The target is the guanine nucleotide exchange domain-containing protein of the plant translation elongation factor EF1B beta/delta subunit, possibly just one domain of it. The binder is a nanobody, numbered sequentially along its chain. All structures and binding effects here are computed, and none is an experimental finding.

Target sequence: MLLRAPAADDDDDSDVDLFGEETEEEKKAAEERAAKAKASTKKKESGKSSVLLDVKPWDDETDMVKLEEAVRSIKMEGLLWGASKLMPVGYGIKKLQIMMTIIDDLVSVDTLIEDHLCVEPANEYIQSCDIVAFNKI

Starting design: QVQLQESGGGLVQSGGSLRLSCAASRNILSLLKIGWYRQAPGNQRELVASITDSGIISYVDSVKGRFTISRDIAENTVYLQMNSLNPEDTAVYYCKGYERRGDLTISYWGKGTQVTVSS

Folding the sequences together gives this model.
């Protein structure tokens, strides 16, 4: 009877499934793999990159905890912040060295620096950013 | 080393206006940024307003619409026009300049000028 086809239910119920429970899970997993494959194909066309940034404060008095919070507060599709560390660079100043993973077609590192990292509000803490390493993955 | 000298502080009634000046000992365009900070008793210094060498201006929310930062490049002076003052604006006001040193930036403070806003 049709009640096993709950409305909607929709993409994952379109084909009158057998109730082998592993069959349903296998169908669902296949659909997820196909969606991930299409997303992965789209990502593959766009590619992903691992990027290491140096983020430099204005001076030795800059609150580096708030600087890192400001960096990590930037959210956008295709951007994933990774591990970081503070590195001494002279004059009592430390820089933040931080990793990120980006989807190349969605995130421009130059735009991220110019329009997000080095503008208000983050530029209260961030004087400049440099790309230290850029590796396609 | 740049030297910064503030002036224009004083006592003013609530609702009044003051104009602070920060005179620099060298061309203010050689500084990457000049900012006004203030410190009320018992508090940390806080940013009030800043202007970069390219002319980009920022304000803390509590002063937007009331304070205006500006500069006179020929006089090597940055100003803070403070309107609609209230007693919570009472503080020592400091000018701070930021100078390039290699691939880094370092900063210098002025001596400060007292602003007192009475009821």

The starting design binds mainly through CDR3. Its R101, L104 and I106 lie against target Y91, with L104 also reaching target V89 and I93. Binder Y98, T105 and, from CDR1, K33 surround target W58. Salt bridges join binder D103 to target K56, and binder K96 to target D59 and E61. From the framework, L47 rests on target E124 and W109 hydrogen-bonds to target E61. Each trial makes substitutions in the parent sequence, the best design so far.

In trial 1, binder Y59 in CDR2 grazes target E120, and I106 rests on target Y91. What would you expect Y59W/I106W to do to binding, if anything?

Prediction: Probably weaken it greatly. The variant has no reliable docked position. Tryptophan may be too bulky beside target Y91, though either substitution could be responsible.

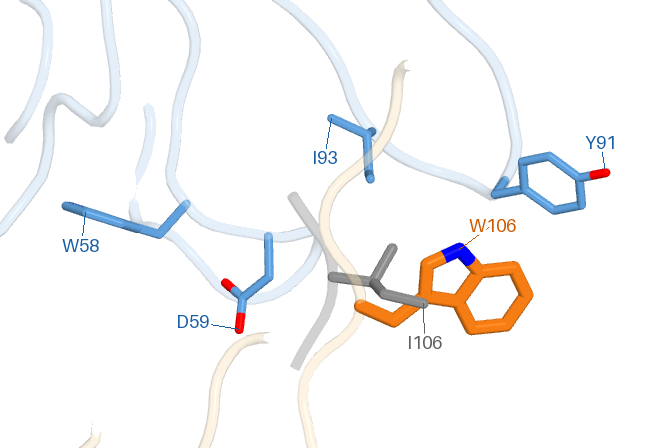
I106W near target W58, D59, Y91 and I93, with the old side chain gray, the new one orange and target residues blue. The close-ups each come from a single predicted structure, whose polar contacts are dashed; only those that persist from model to model count as bonds in the text.

In trial 2, binder L104 covers target V89, Y91 and I93, while S107 touches and hydrogen-bonds to target D59. Would you expect L104P/S107M to help the binder engage?

Prediction: No, it should hinder engagement severely. No dependable complex emerges. Proline constrains the backbone and methionine puts a long nonpolar chain beside an acid, so both are plausible causes.

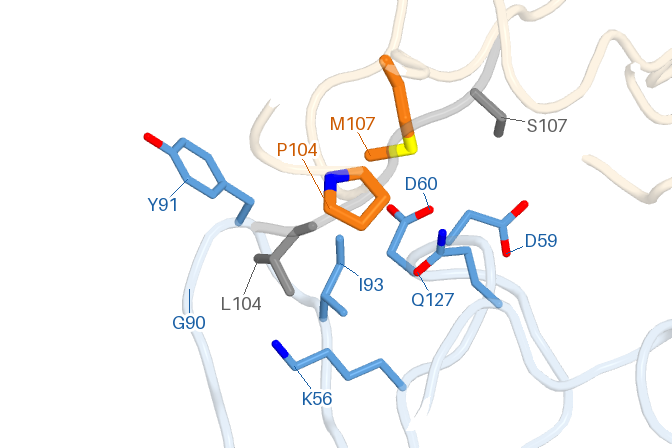
L104P/S107M with target residues including K56, D59, Y91 and I93.

In trial 3, binder K33 and T105 both contact target W58, and T105 also meets target Q127. Does K33W/T105L weaken or strengthen binding?

Prediction: It weakens binding sharply, leaving the binder's placement uncertain. Two larger, more hydrophobic side chains may crowd target W58, but their effects cannot be separated.

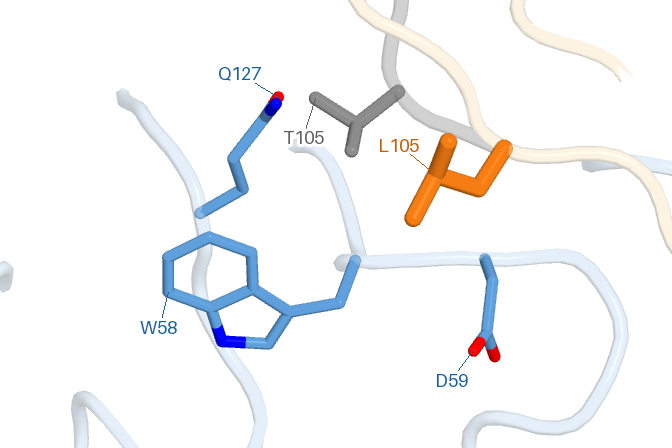
T105L beside target W58, D59 and Q127.

Trial 4 returns to binder Y59 and its faint contact with target E120. Does Y59W alone render the binder less effective?

Prediction: No, it is about equally effective, and the parent sequence stays. The tryptophan makes no consistent target contact, so this position seems peripheral. That points to I106W, alone or in combination, as the problem in trial 1.

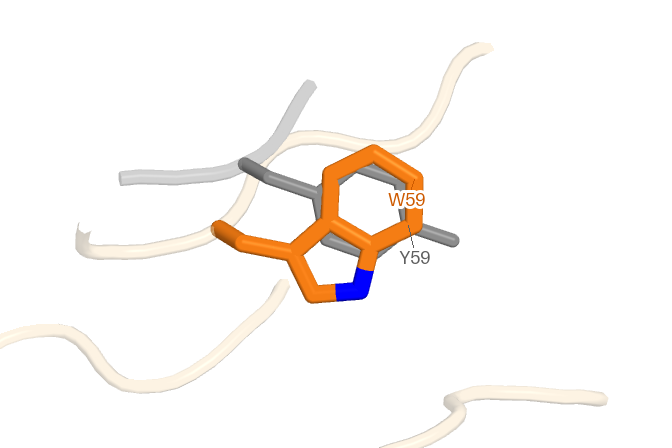
Y59W, with no target residue close enough to draw.

Trial 5 concerns binder T105, which sits against target W58 and Q127. If the T105F variant were made, would it lose grip?

Prediction: Yes, its grip would loosen drastically, with no trustworthy binding pose. An aromatic partner for target W58 sounds attractive, but this site probably suits threonine's compact shape, consistent with the leucine variant in trial 3.

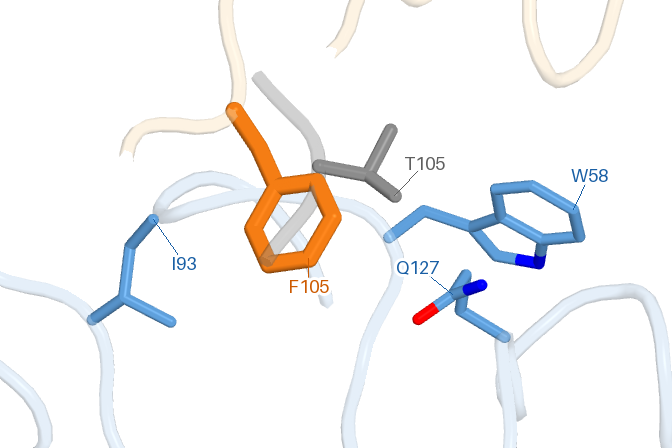
T105F among target W58, I93 and Q127.

In trial 6, binder Y98 lies on target W58, and D103 holds target K56 through a salt bridge and a backbone hydrogen bond. What would you expect from Y98D/D103R?

Prediction: Probably much weaker binding, as the model cannot place the binder with confidence. Aspartate removes a ring from beside target W58, and arginine sets a positive charge against target K56. Either could be costly.

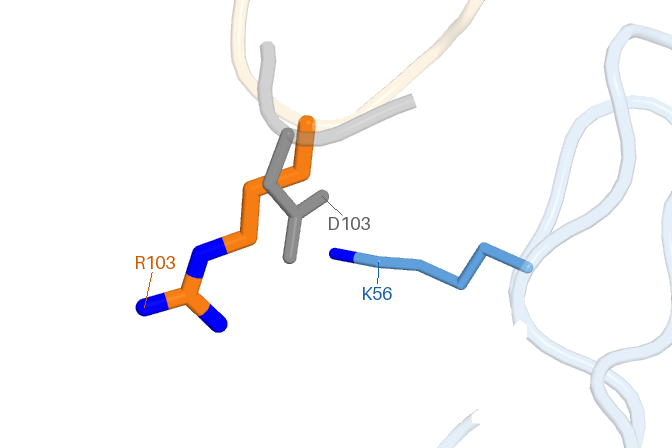
D103R beside target K56, with the variant laid onto the parent's pose.

In trial 7, binder K33 and Y98 both lean on target W58. Would you expect K33R/Y98F to help engagement?

Prediction: Yes, it should help, and this variant becomes the parent sequence. Binder R33 keeps the W58 contact and adds a hydrogen bond to the backbone of target E124, while F98 contacts target W58 and D59. Binder T105 trades its packing against target W58 for a hydrogen bond to that residue's backbone. Arginine's longer reach and the retained ring may both matter, but neither substitution is tested alone.

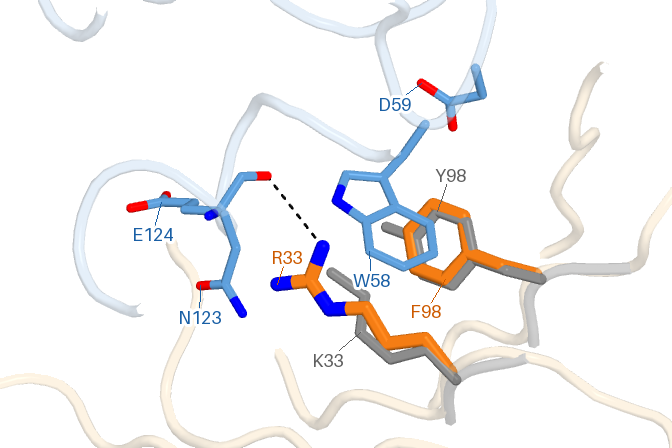
K33R/Y98F with target W58, D59, N123 and E124.

In trial 8, binder F98 contacts target W58 and D59, and S107 hydrogen-bonds to the same D59. Does F98L/S107R weaken or strengthen binding?

Prediction: It weakens binding greatly, and no convincing complex forms. Leucine gives up the flat aromatic face, while arginine may be too large for serine's place despite its complementary charge.

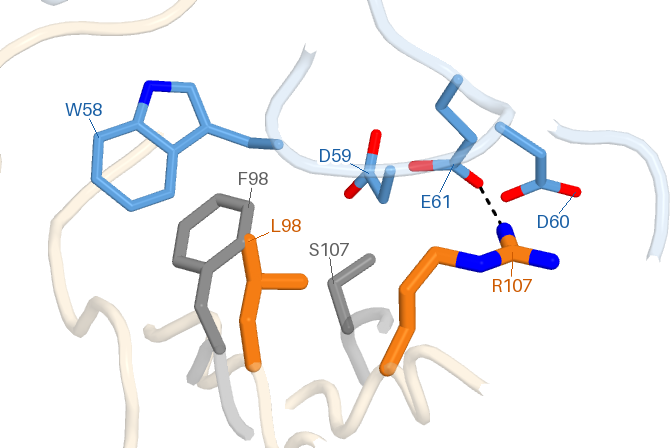
F98L/S107R near target W58, D59, D60 and E61.

In trial 9, binder L32 in CDR1 only brushes target W58 and Q127. Does L32T render the binder less effective?

Prediction: No, it is more effective, and L32T joins the parent sequence. The threonine now sits properly against target W58. A shorter side chain may let CDR1 settle more comfortably beside that ring.

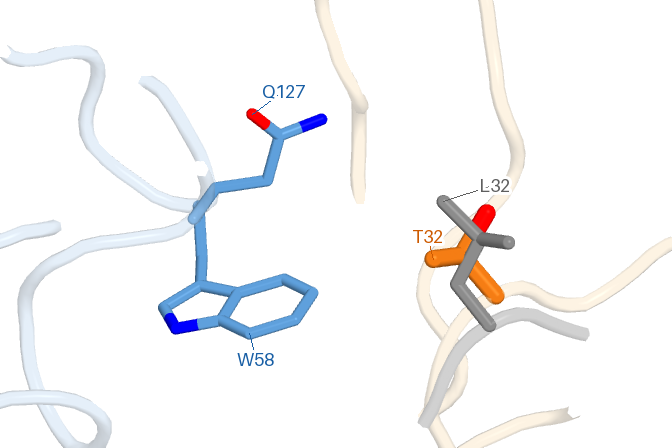
L32T beside target W58 and Q127.

In trial 10, binder L104 now spans target K56, V89, Y91 and I93. Would an L104P variant lose grip?

Prediction: Yes, its grip would loosen greatly. Proline still touches target Y91 and I93 but no longer reaches V89 or K56. Elsewhere, binder T32 leaves target W58, R101 leaves target Y91, and T105 loses its hydrogen bond to the target backbone. Proline probably both covers less surface and distorts CDR3, which could also account for trial 2.

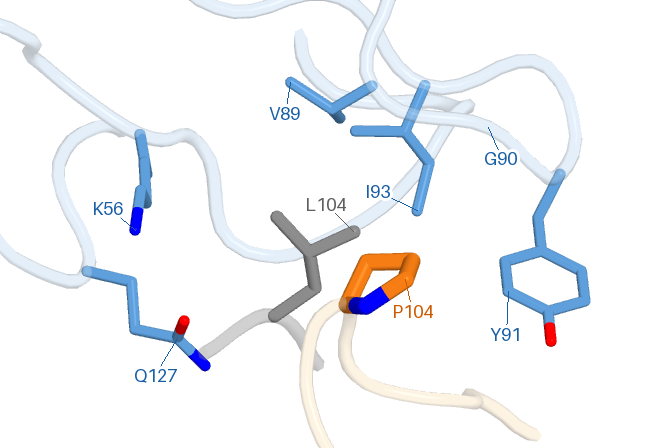
L104P with target K56, V89, G90, Y91, I93 and Q127.

In trial 11, binder T105 hydrogen-bonds to the backbone of target W58 and touches Q127, while I106 rests on target Y91. What would you expect T105D/I106L to do?

Prediction: Probably weaken binding severely, with no reliable docking. Aspartate brings a charge near the acidic target D59, and leucine branches differently from isoleucine. Either might upset a close fit.

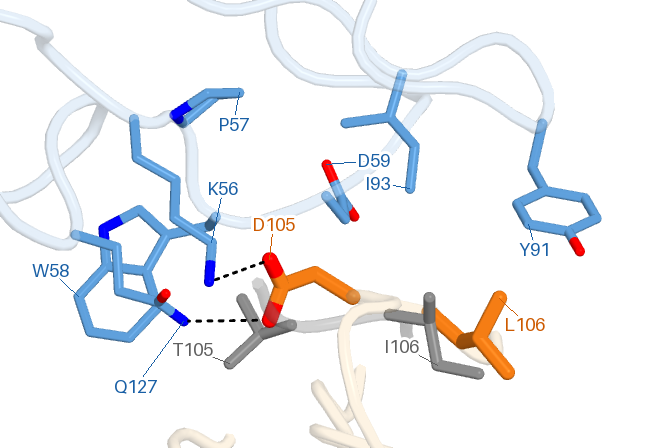
T105D/I106L with target residues including W58, D59, Y91 and Q127.

In trial 12, binder T32 contacts target W58, and S107 touches and hydrogen-bonds to target D59. Would you expect T32A/S107G to help engagement?

Prediction: Yes, it should help, and both substitutions enter the parent sequence. Binder A32 and G107 only skim target W58 and D59, respectively. Binder D103 gains a backbone hydrogen bond to target Q127, while K96 loses its salt bridge to target E61. The contacts do not readily explain the gain. Smaller residues may let the loops seat better, but neither can take sole credit.

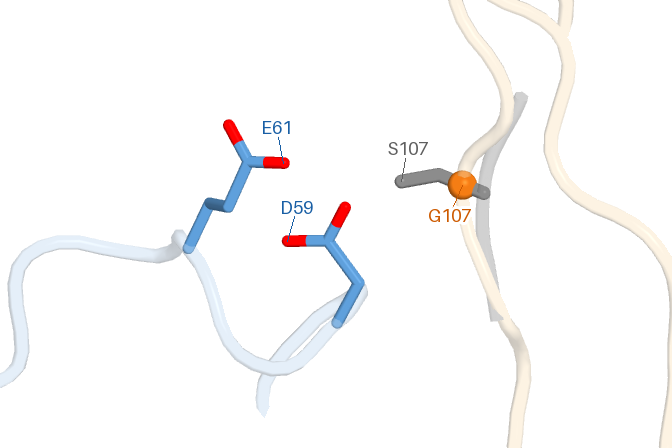
S107G beside target D59 and E61.

In trial 13, binder F98 lies against target W58 and D59, and G107 grazes target D59. Does F98D/G107K weaken or strengthen binding?

Prediction: It weakens binding sharply, and the pose becomes unreliable. Aspartate replaces a ring with a negative charge next to an acidic loop, and lysine may not fit where glycine sits.

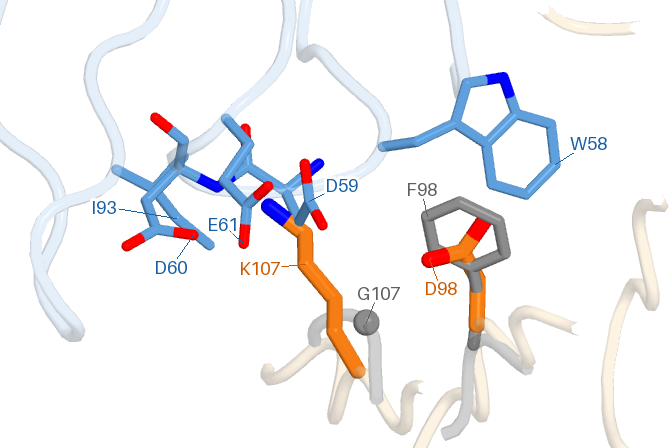
F98D/G107K near target W58, D59, D60, E61 and I93, with the variant laid onto the parent's pose.

Trial 14 changes only binder G107, with its slight contact to target D59. Does G107R render the binder less effective?

Prediction: Yes, far less effective, with no credible bound arrangement. Target D59, D60 and E61 seem to invite a positive charge, but space probably matters more. That reading also fits the variants carrying methionine, lysine or arginine here in earlier trials.

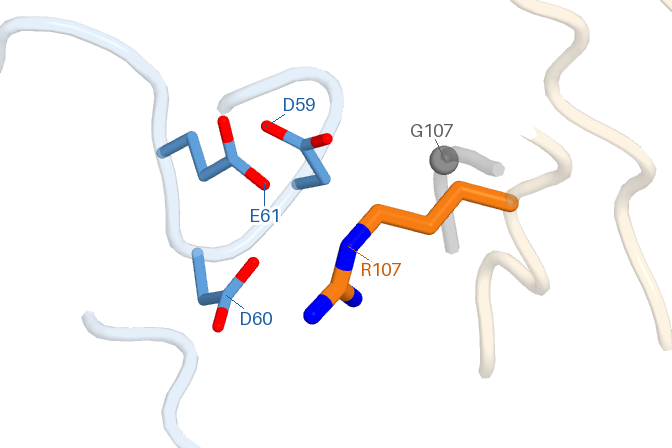
G107R beside target D59, D60 and E61, with the variant laid onto the parent's pose.

In trial 15, binder S58 in CDR2 touches target E120, and T105 meets target Q127 and hydrogen-bonds to the backbone of target W58. Would an S58H/T105E variant lose grip?

Prediction: Yes, its grip would loosen greatly, and the model finds no secure placement. Histidine's share is unknown, but every replacement of binder T105 has accompanied a large loss, suggesting that threonine's size and hydroxyl suit this spot.

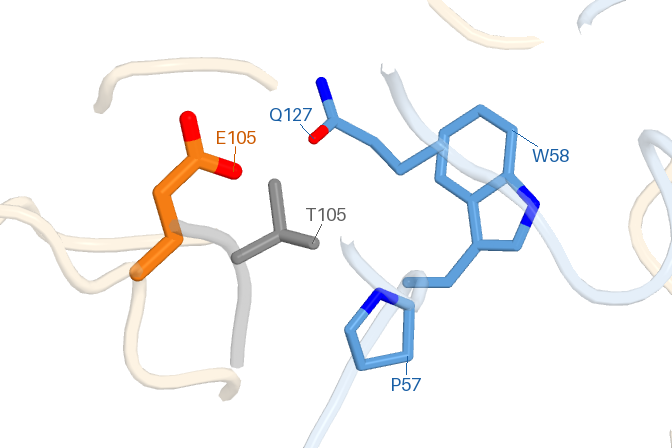
T105E near target P57, W58 and Q127.

In trial 16, binder R101 lies against target Y91. What would you expect R101K to do, if anything?

Prediction: Probably nothing, and the parent sequence keeps its arginine. Lysine also rests on target Y91, so either long, positively charged side chain seems adequate.

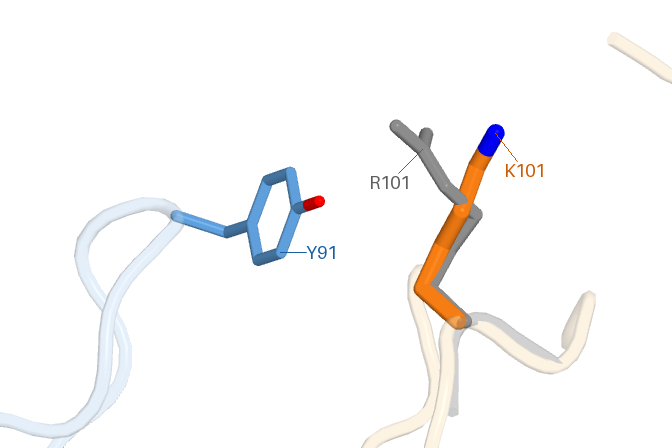
R101K beside target Y91.

The best design overall comes from trial 12 and carries L32A/K33R/Y98F/S107G relative to the start. It is predicted to bind far better than the starting design, with a confidently modelled interface.

Final design: QVQLQESGGGLVQSGGSLRLSCAASRNILSLARIGWYRQAPGNQRELVASITDSGIISYVDSVKGRFTISRDIAENTVYLQMNSLNPEDTAVYYCKGFERRGDLTIGYWGKGTQVTVSS

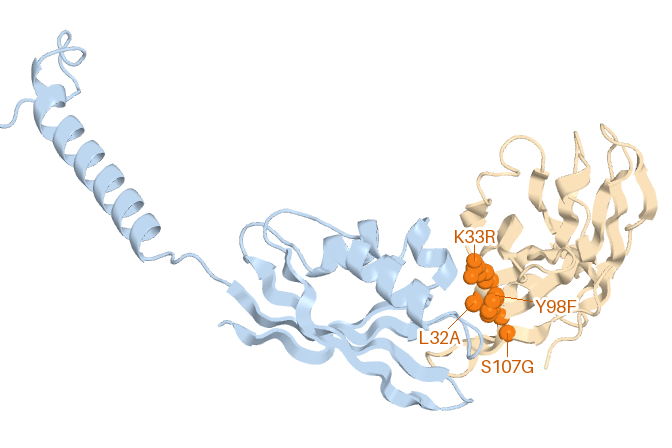
The whole final complex, with the target pale blue, the binder pale orange and the side chains that differ from the start as orange spheres.

The predictions favor a binder that fits closely around target W58 and the hydrophobic patch of V89, Y91 and I93. Beside target W58, they favor an aromatic ring at binder position 98, an arginine at 33 that reaches the target backbone at E124, and a compact, hydrogen-bonding threonine at 105. On the patch, they favor leucine at binder 104, isoleucine at 106, and arginine or lysine at 101. The best design also keeps binder D103 paired with target K56, binder K96 with target D59, and binder W109 with target E61. Small residues are preferred at binder 32 and 107, while binder 59 appears to matter little.

The clearest things to avoid, each predicted to be harmful on its own, are proline at binder 104, a bulky ring at 105 and arginine at 107. Evidence from paired substitutions also cautions against losing the ring at 98, reversing the charge at 103, placing an acid at 105 or enlarging 106. On this target, added bulk or an apparently complementary charge is favored only where there seems to be room for it.